The target is hydroxymethylglutaryl-CoA reductase from a Chloroflexota bacterium, possibly just one domain of it, and the binder is a 66-residue minibinder.

Target sequence: MLLIPPALLSKLYVKGSLNCSPENSEFKLKNVLAPSTIIGFEKVEVDGAPYPLDKVLLSKKNSVRLAASVTPQAPFLLNINEEVKVTLEGLKLSPGFHRIALHLESKEVGEVEIPVEDTVWES

Starting design: NRERIRAIKKSLRQAIWLLRVLEYSAAGAPDSPFSSEEIAMAYRGIRENLEAVLEGLDRLEEEAEQ

Computed backbone of the complex, before any changes:
């Protein structure tokens, strides 16, 4: 049972940061909620379809990690006001509205779903 | 039992974490990123999680009394 309001989790997404290049799609999260310890990713979905975790990169400052590499023994820390760039390697998004969902486990609160919803514009 | 205790603790951790969200938001005022409706959602989440804690504890108490 999810007792964390989804509207609060959606505040993590930096509105307008969803960006598509010829090779990749990427977006930014900023931790405006509370310090969090990510101990694993269950799945990433793009428009309802699963996306491979070994093609999802997490970039914070000078480090880059695969989402697939995050474990309780090698957690991903996200303190208040820290930004992380999430890169989906090989993902090409058509113009229009897209919904990306990050399903992860937080040491503090358990399983959470971070919704990322935005429009990709024609260029 | 062990599963019920884990569920109670999970609800308590969620309530505490939501309270921390509100504390960080208040410390950043007036630059809080949250609307009044979002703040109300956090309070409701805390209350609902604490109600779940009480329900779980009541069930444990009932089982212990047989």
């Amino acid at each position: 049972m999810l007792l964390i309001p989804p509207a609060l989790l959606s505040k993590l997404y930096v509105k307008g940061s969803l960006n598509c290049s010829p090779e990749n799609s990427e977006f930014k999260l900023k931790n405006v909620l509370a310090p969090s310890t990510i101990i694993g990713f269950e799945k990433v979905e793009v428009d309802g379809a699963p996306y491979p975790l070994d093609k999802v990169l997490l970039s914070k400052k000078n480090s880059v990690r695969l989402a697939a590499s995050v474990t309780p023994q090698a957690p991903f820390l996200l303190n208040i006001n820290e930004e992380v760039k999430v890169t989906l390697e090989g993902l090409k998004l058509s113009p229009g509205f897209h919904r990306i969902a990050l399903h992860l486990e937080s040491k503090e609160v358990g399983e959470v779903e971070i919704p990322v919803e935005d429009t990709v514009w024609e260029s | 039992n062990r599963e019920r205790i884990r569920a109670i603790k999970k609800s308590l951790r969620q309530a505490i974490w939501l309270l921390r969200v509100l504390e960080y938001s208040a410390a950043g005022a007036p630059d809080s990123p949250f609307s009044s409706e979002e703040i109300a959602m956090a309070y409701r989440g805390i209350r609902e999680n604490l109600e779940a804690v009480l329900e779980g504890l009541d069930r444990l108490e009932e089982e212990a009394e047989q």

The structures here, and the effect of every sequence change, are computed rather than measured.

The binder meets the target with two helices and the loop between them. On its first helix, Q14 and L18 lie against target I4, V21 against target L33, and Y24 against target A34, P35 and I80. W17 spans target I4, L33, A34, E108 and V109. In the loop, the backbone of P33 hydrogen-bonds to target K11, while F34 sits among target L8, K11, V32 and L33. On the second helix, E38 forms a salt bridge with target K11, M41 rests on target P5 and A7, and N49 hydrogen-bonds to the backbone of target L3.

Each variant is built from and compared with the baseline, the best design so far. Mutations, and residues not marked as the target's, belong to the binder.

Do L18E and R20E strengthen or weaken the predicted complex?

Result: They weaken it greatly in the model. E18 still meets target I4 but loses P5, while E20 settles against target A34, which the arginine only grazed. Putting a charge against a hydrophobic patch is a plausible cost of L18E, though neither mutation is tested alone.

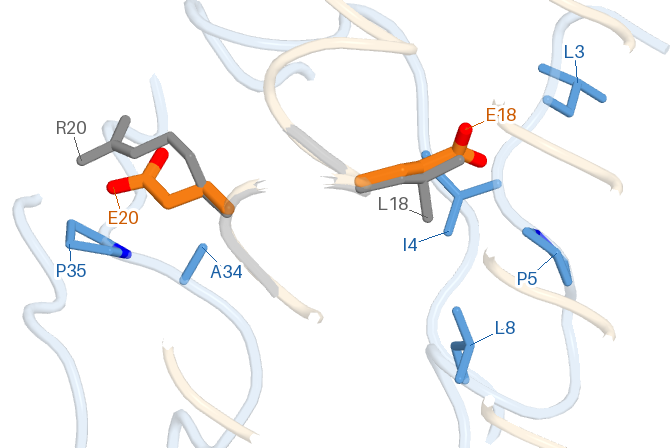
L18E and R20E near target I4, P5 and A34, with old side chains in gray, new ones in orange and target residues in blue. These views use one predicted model apiece and draw its polar contacts as dashes; only those that persist from model to model count as bonds in the text.

Is a variant with F34W and A42W something I'd regret ordering, going by predicted binding?

Result: Probably; predicted binding gets much worse, and the binder has no reliable placement. F34 and A42 both lay near target L8, so two tryptophans may overcrowd that spot.

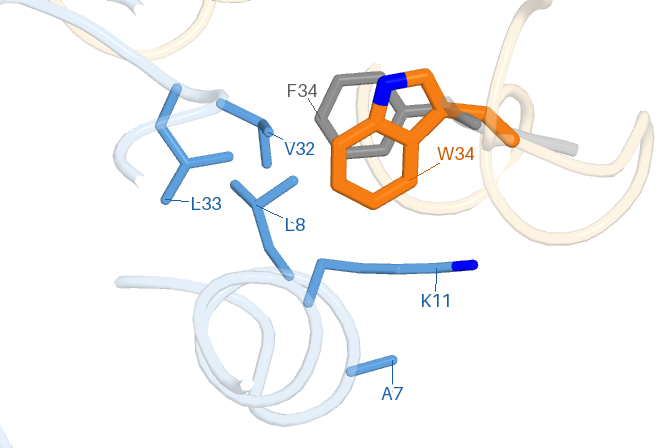
F34W beside target L8, K11, V32 and L33.

Can you tell me whether V21A with F34Y improves or worsens predicted binding?

Result: It worsens the prediction sharply, leaving the binding position uncertain. Alanine shortens the side chain that covered target L33, and tyrosine brings a hydroxyl to a largely nonpolar site beside that same residue. Either could be responsible.

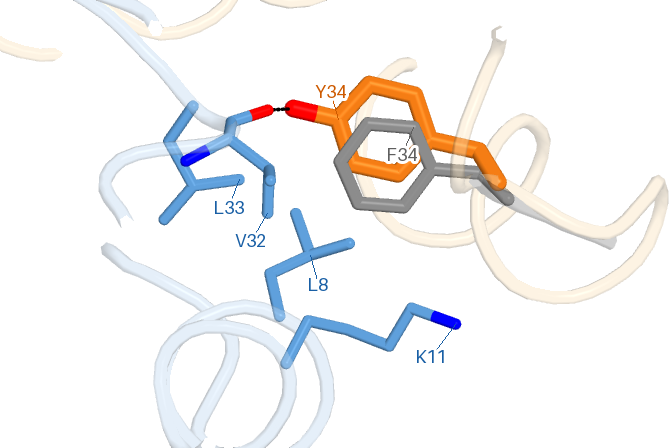
F34Y with target L8, K11, V32 and L33.

Could R2L, L19Y, F34R and E38A cost the binder some of its modelled grip?

Result: Yes, the modelled grip loosens. Positions 2 and 19 stay off the interface. R34 makes no lasting contact where phenylalanine nestled, and A38 cannot form the salt bridge to target K11. Trading an acid for a base near that lysine probably hurts, despite new hydrogen bonds from Q14 and W17 to the target backbone.

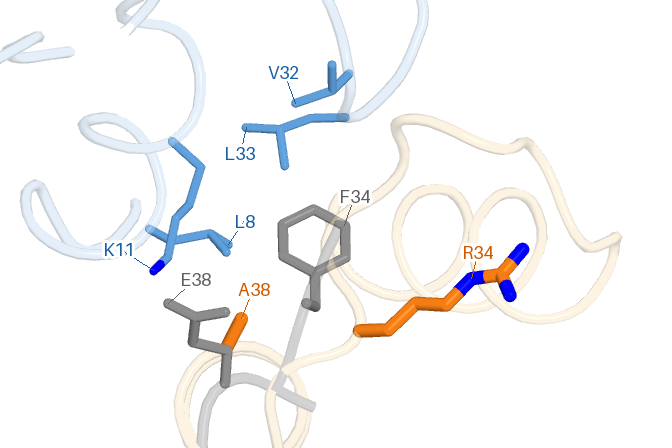
F34R and E38A around target L8 and K11.

Are E38Y and A42L likely to strengthen predicted binding?

Result: No, they are predicted to be about neutral. Y38 gives up the salt bridge but lies against target L8 and K11, and L42 reaches target L8 more fully than alanine did. Added nonpolar contact may offset the lost charge pair. The baseline stays.

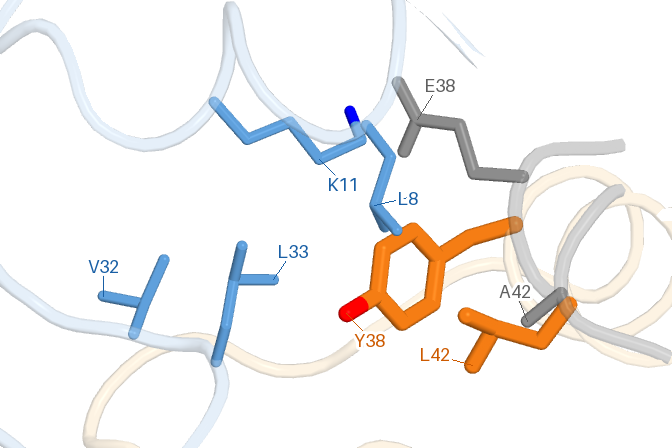
E38Y and A42L next to target L8 and K11.

Is the variant with R13L, Y24M, E38Y and N49D predicted to bind less well than the baseline?

Result: Yes, much weaker binding is predicted, with no dependable arrangement of the complex. R13 only skimmed the target, and E38Y was tolerated alongside A42L. Losing the ring that covered target A34, P35 and I80 may matter, as may placing an acid by the backbone of target L3.

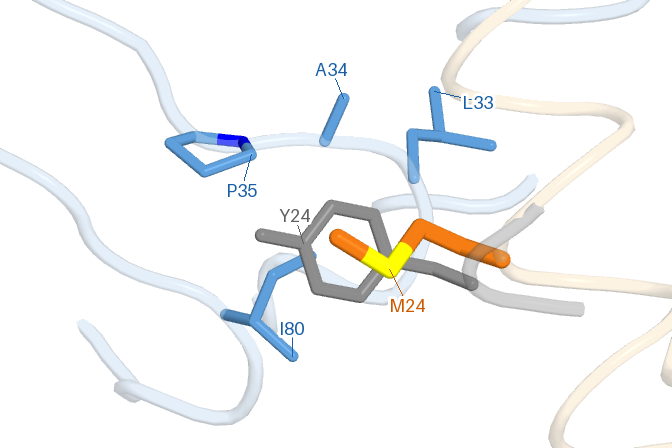
Y24M near target A34, P35 and I80.

Do W17M and R20A make the computed complex stronger or weaker?

Result: The computed complex is weaker. M17 keeps target A34, E108 and V109 but no longer reaches I4 or L33. Position 20 makes only glancing contact either way, so the likelier cause is that a slim methionine cannot span the surface that tryptophan covered.

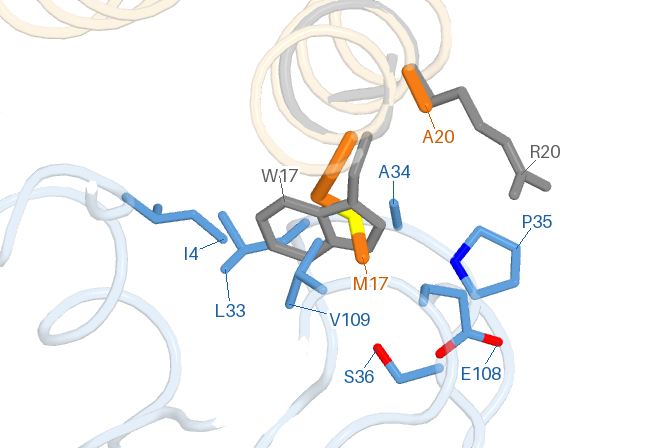
W17M and R20A among target I4, L33, A34, E108 and V109.

On predicted binding, would I regret ordering K10E with N49G?

Result: No, predicted binding improves, and both mutations enter the baseline. Position 10 just brushes target V109 before and after, and G49 gives up the hydrogen bond to target L3. Elsewhere, Q14 gains contact with target L3, D31 with target N81 and E38 with target L8, while F34 loses target L8. Glycine may leave room for the binder to reseat, but the local contacts do not explain the gain.

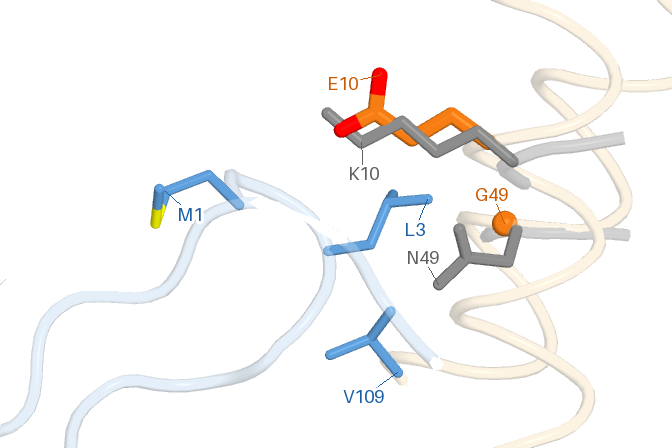
K10E and N49G with target L3 and V109.

Is the combination of R20A, F34Q, E38G and G49N predicted to improve or worsen binding?

Result: It worsens predicted binding severely, and the model cannot place the binder with confidence. R20 was marginal, but F34 and E38 both held target K11. Glutamine makes the first position polar, while glycine removes the salt bridge and may loosen the helix. Restoring N49 also undoes part of the preceding change.

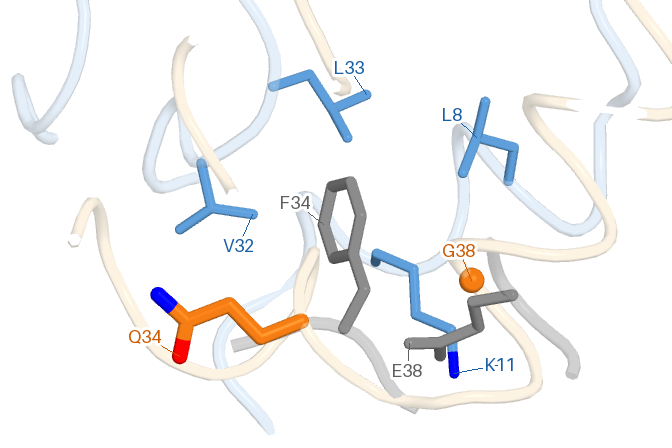
F34Q and E38G near target L8, K11 and L33.

Could Q14K, D31N, E38I and A42L loosen the predicted hold on the target?

Result: Yes, the predicted hold loosens greatly. K14 hydrogen-bonds to the backbone of target L2 in place of V109, and L42 meets target L8. However, N31 loses the links that aspartate had to target K30 and N81, and I38 loses target K11. Removing the acidic partners of both lysines is a reasonable explanation.

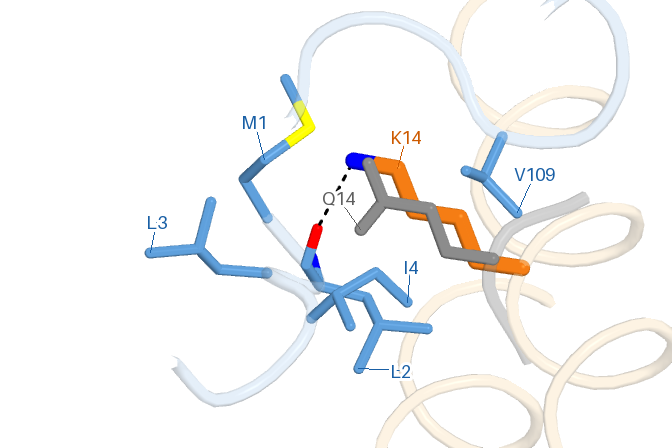
Q14K beside target L2, L3, I4 and V109.

Are V21K and G49Q likely to tighten modelled binding?

Result: No, they are predicted to weaken it drastically, with no well-defined complex. Lysine puts a charge where valine met hydrophobic target L33, and glutamine adds bulk next to target L3. Both are plausible liabilities.

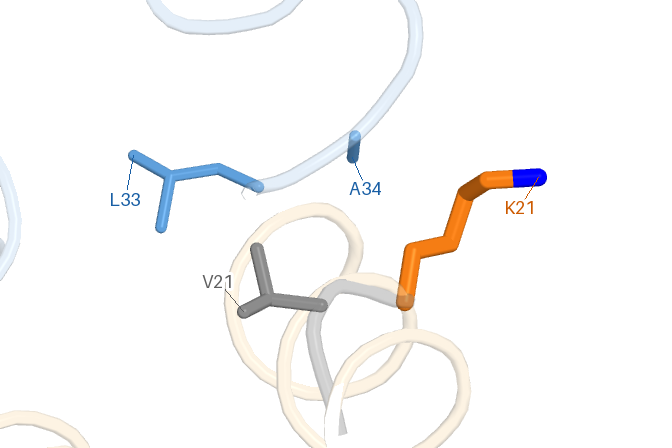
V21K near target L33 and A34, with the variant laid onto the earlier design's pose.

Would the F34L and M41A variant be expected to bind less well than the baseline?

Result: No; better binding is expected, and both mutations carry forward. L34 keeps target K11 but releases L33, and A41 keeps target P5 but releases A7. Fewer contacts do not account for the improvement, though smaller nonpolar side chains may fit more easily against this part of the target.

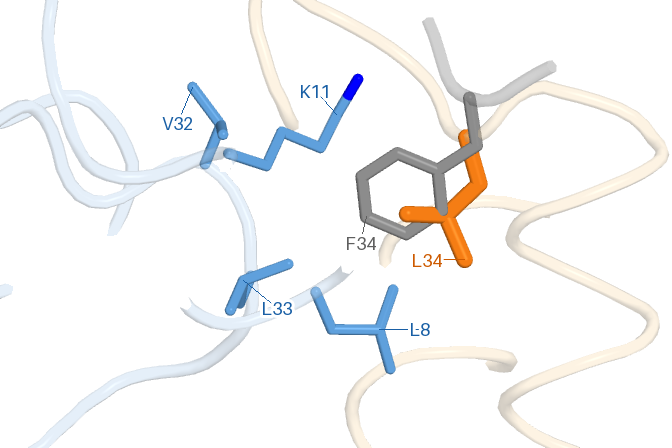
F34L with target K11 and L33.

Do A15I, R20E, P30Q and E48L strengthen or weaken the modelled complex?

Result: They strengthen it in the model, and all four join the baseline. Q30 keeps proline's contact with target V32 and adds hydrogen bonds to the backbone of target V32 and L33, which proline cannot donate. E20 rests on target A34, while I15 and L48 only graze target L3. Q14 and W17 also gain hydrogen bonds to the backbone of target M1 and P35, respectively. Q30 is an appealing explanation, but it is not isolated. R20E's presence here points to L18E as the likelier problem in the first variant.

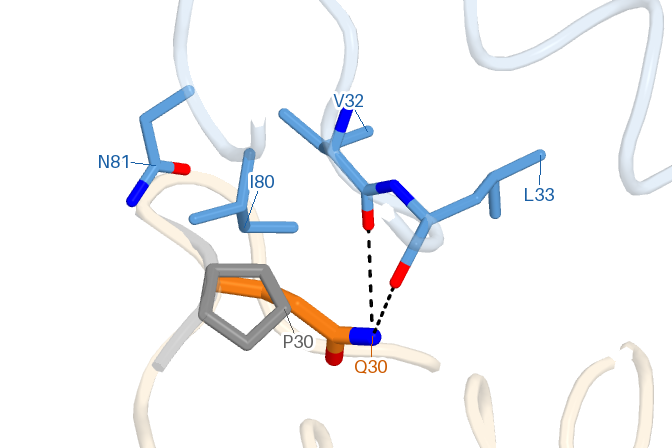
P30Q beside target V32 and L33.

Judging by predicted binding, is the Q14R, W17R, L18Q and E38D variant an order I'd regret?

Result: Probably; binding is predicted to be far worse, and the binder finds no convincing seat. W17 and L18 covered target I4, and Q14 hydrogen-bonded to the backbone nearby. Arginines and glutamine likely suit this hydrophobic surface poorly, even with acidic target E108 at hand. D38 also shortens the reach toward target K11.

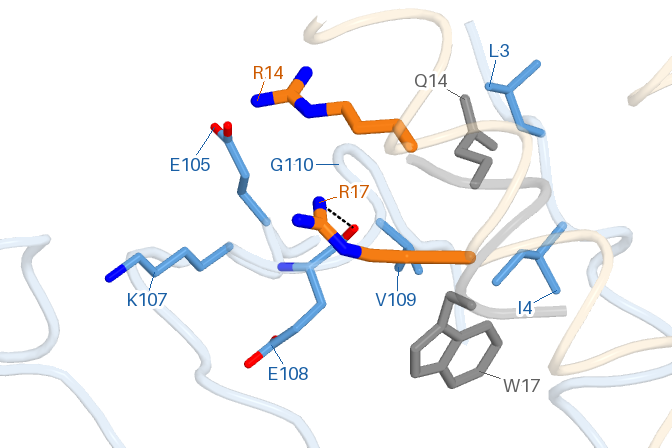
W17R and Q14R near target L3, I4, E108 and V109.

Can you tell me whether Q30R with E38D helps or harms computed binding?

Result: It harms computed binding badly, although the changes look mild. R30 retains the hydrogen bonds to the backbone of target V32 and L33 and adds contact with target I80. D38 keeps the salt bridge but loses target L8. Meanwhile, D31 loses a hydrogen bond to target N81, and S32 loses one to target K11. The loop may be shifted, but the contacts only partly explain so large a drop.

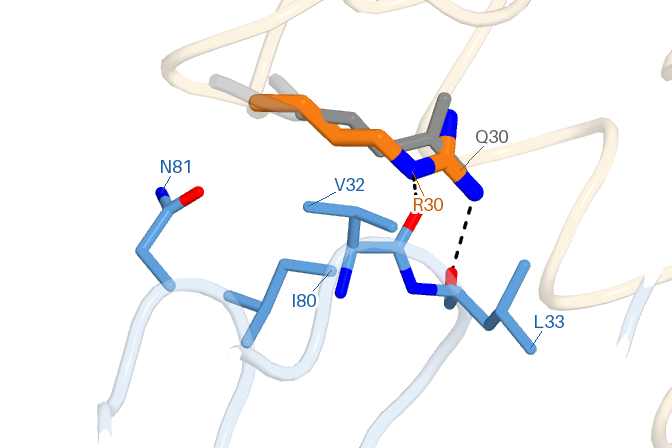
Q30R with target V32, L33 and I80.

Could W17I and D31T cost the binder some of its predicted grip?

Result: Yes, the predicted grip becomes much looser. I17 reaches only target E108 and V109, giving up I4, L33, A34 and the hydrogen bond to P35. T31 still hydrogen-bonds to target K30 and N81 but cannot form a salt bridge. As with methionine, a smaller residue at 17 seems unable to replace tryptophan, though the lost charge may contribute.

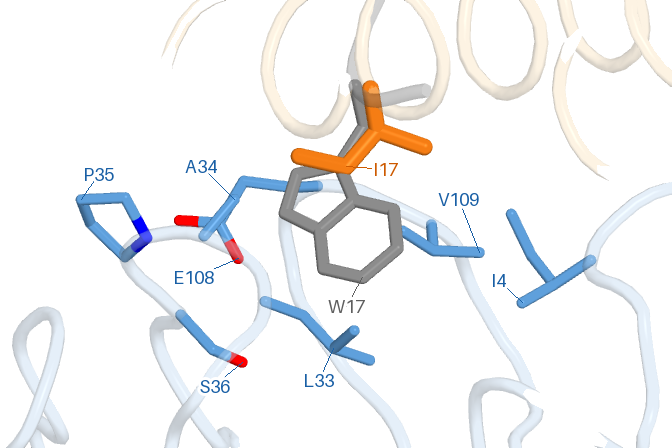
W17I among target I4, L33, A34, P35, E108 and V109.

The best design overall carries K10E, A15I, R20E, P30Q, F34L, M41A, E48L and N49G. It is predicted to bind far better than the starting design, with a confidently modelled interface.

Final design: NRERIRAIKESLRQIIWLLEVLEYSAAGAQDSPLSSEEIAAAYRGIRLGLEAVLEGLDRLEEEAEQ

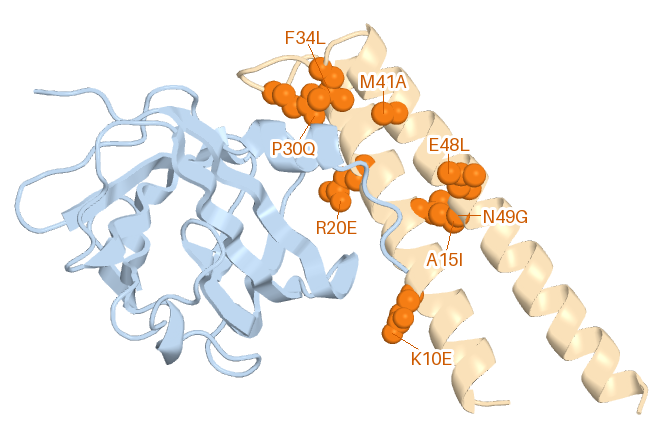
The whole final complex, with the target in pale blue, the binder in pale orange and side chains that differ from the start as orange spheres.

Because the mutations come in groups, the lessons for single positions are inferences. The predictions favor a hydrophobic face on the binder's first helix: tryptophan at 17 across target I4, L33, A34, E108 and V109, leucine at 18 on target I4, valine at 21 on target L33, and tyrosine at 24 on target P35 and I80. Every variant that shrinks one of these or makes it polar fares worse.

Around that face, they favor side chains that hydrogen-bond to exposed target backbone, with Q14 reaching target M1 and L3, and Q30 reaching target V32 and L33. They also favor acids facing the lysines: D31 for target K30, and E38 for target K11, supported by S32 and the backbone of P33. Tyrosine at 38 is tolerated in one variant, together with leucine at 42.

Finally, the predictions favor modest size near the target's N-terminal stretch, with leucine at 34, alanine at 41 and glycine at 49. They argue against bulkier or polar residues at 34, charges on the hydrophobic face, and shortening or removing the acids that meet the target's lysines.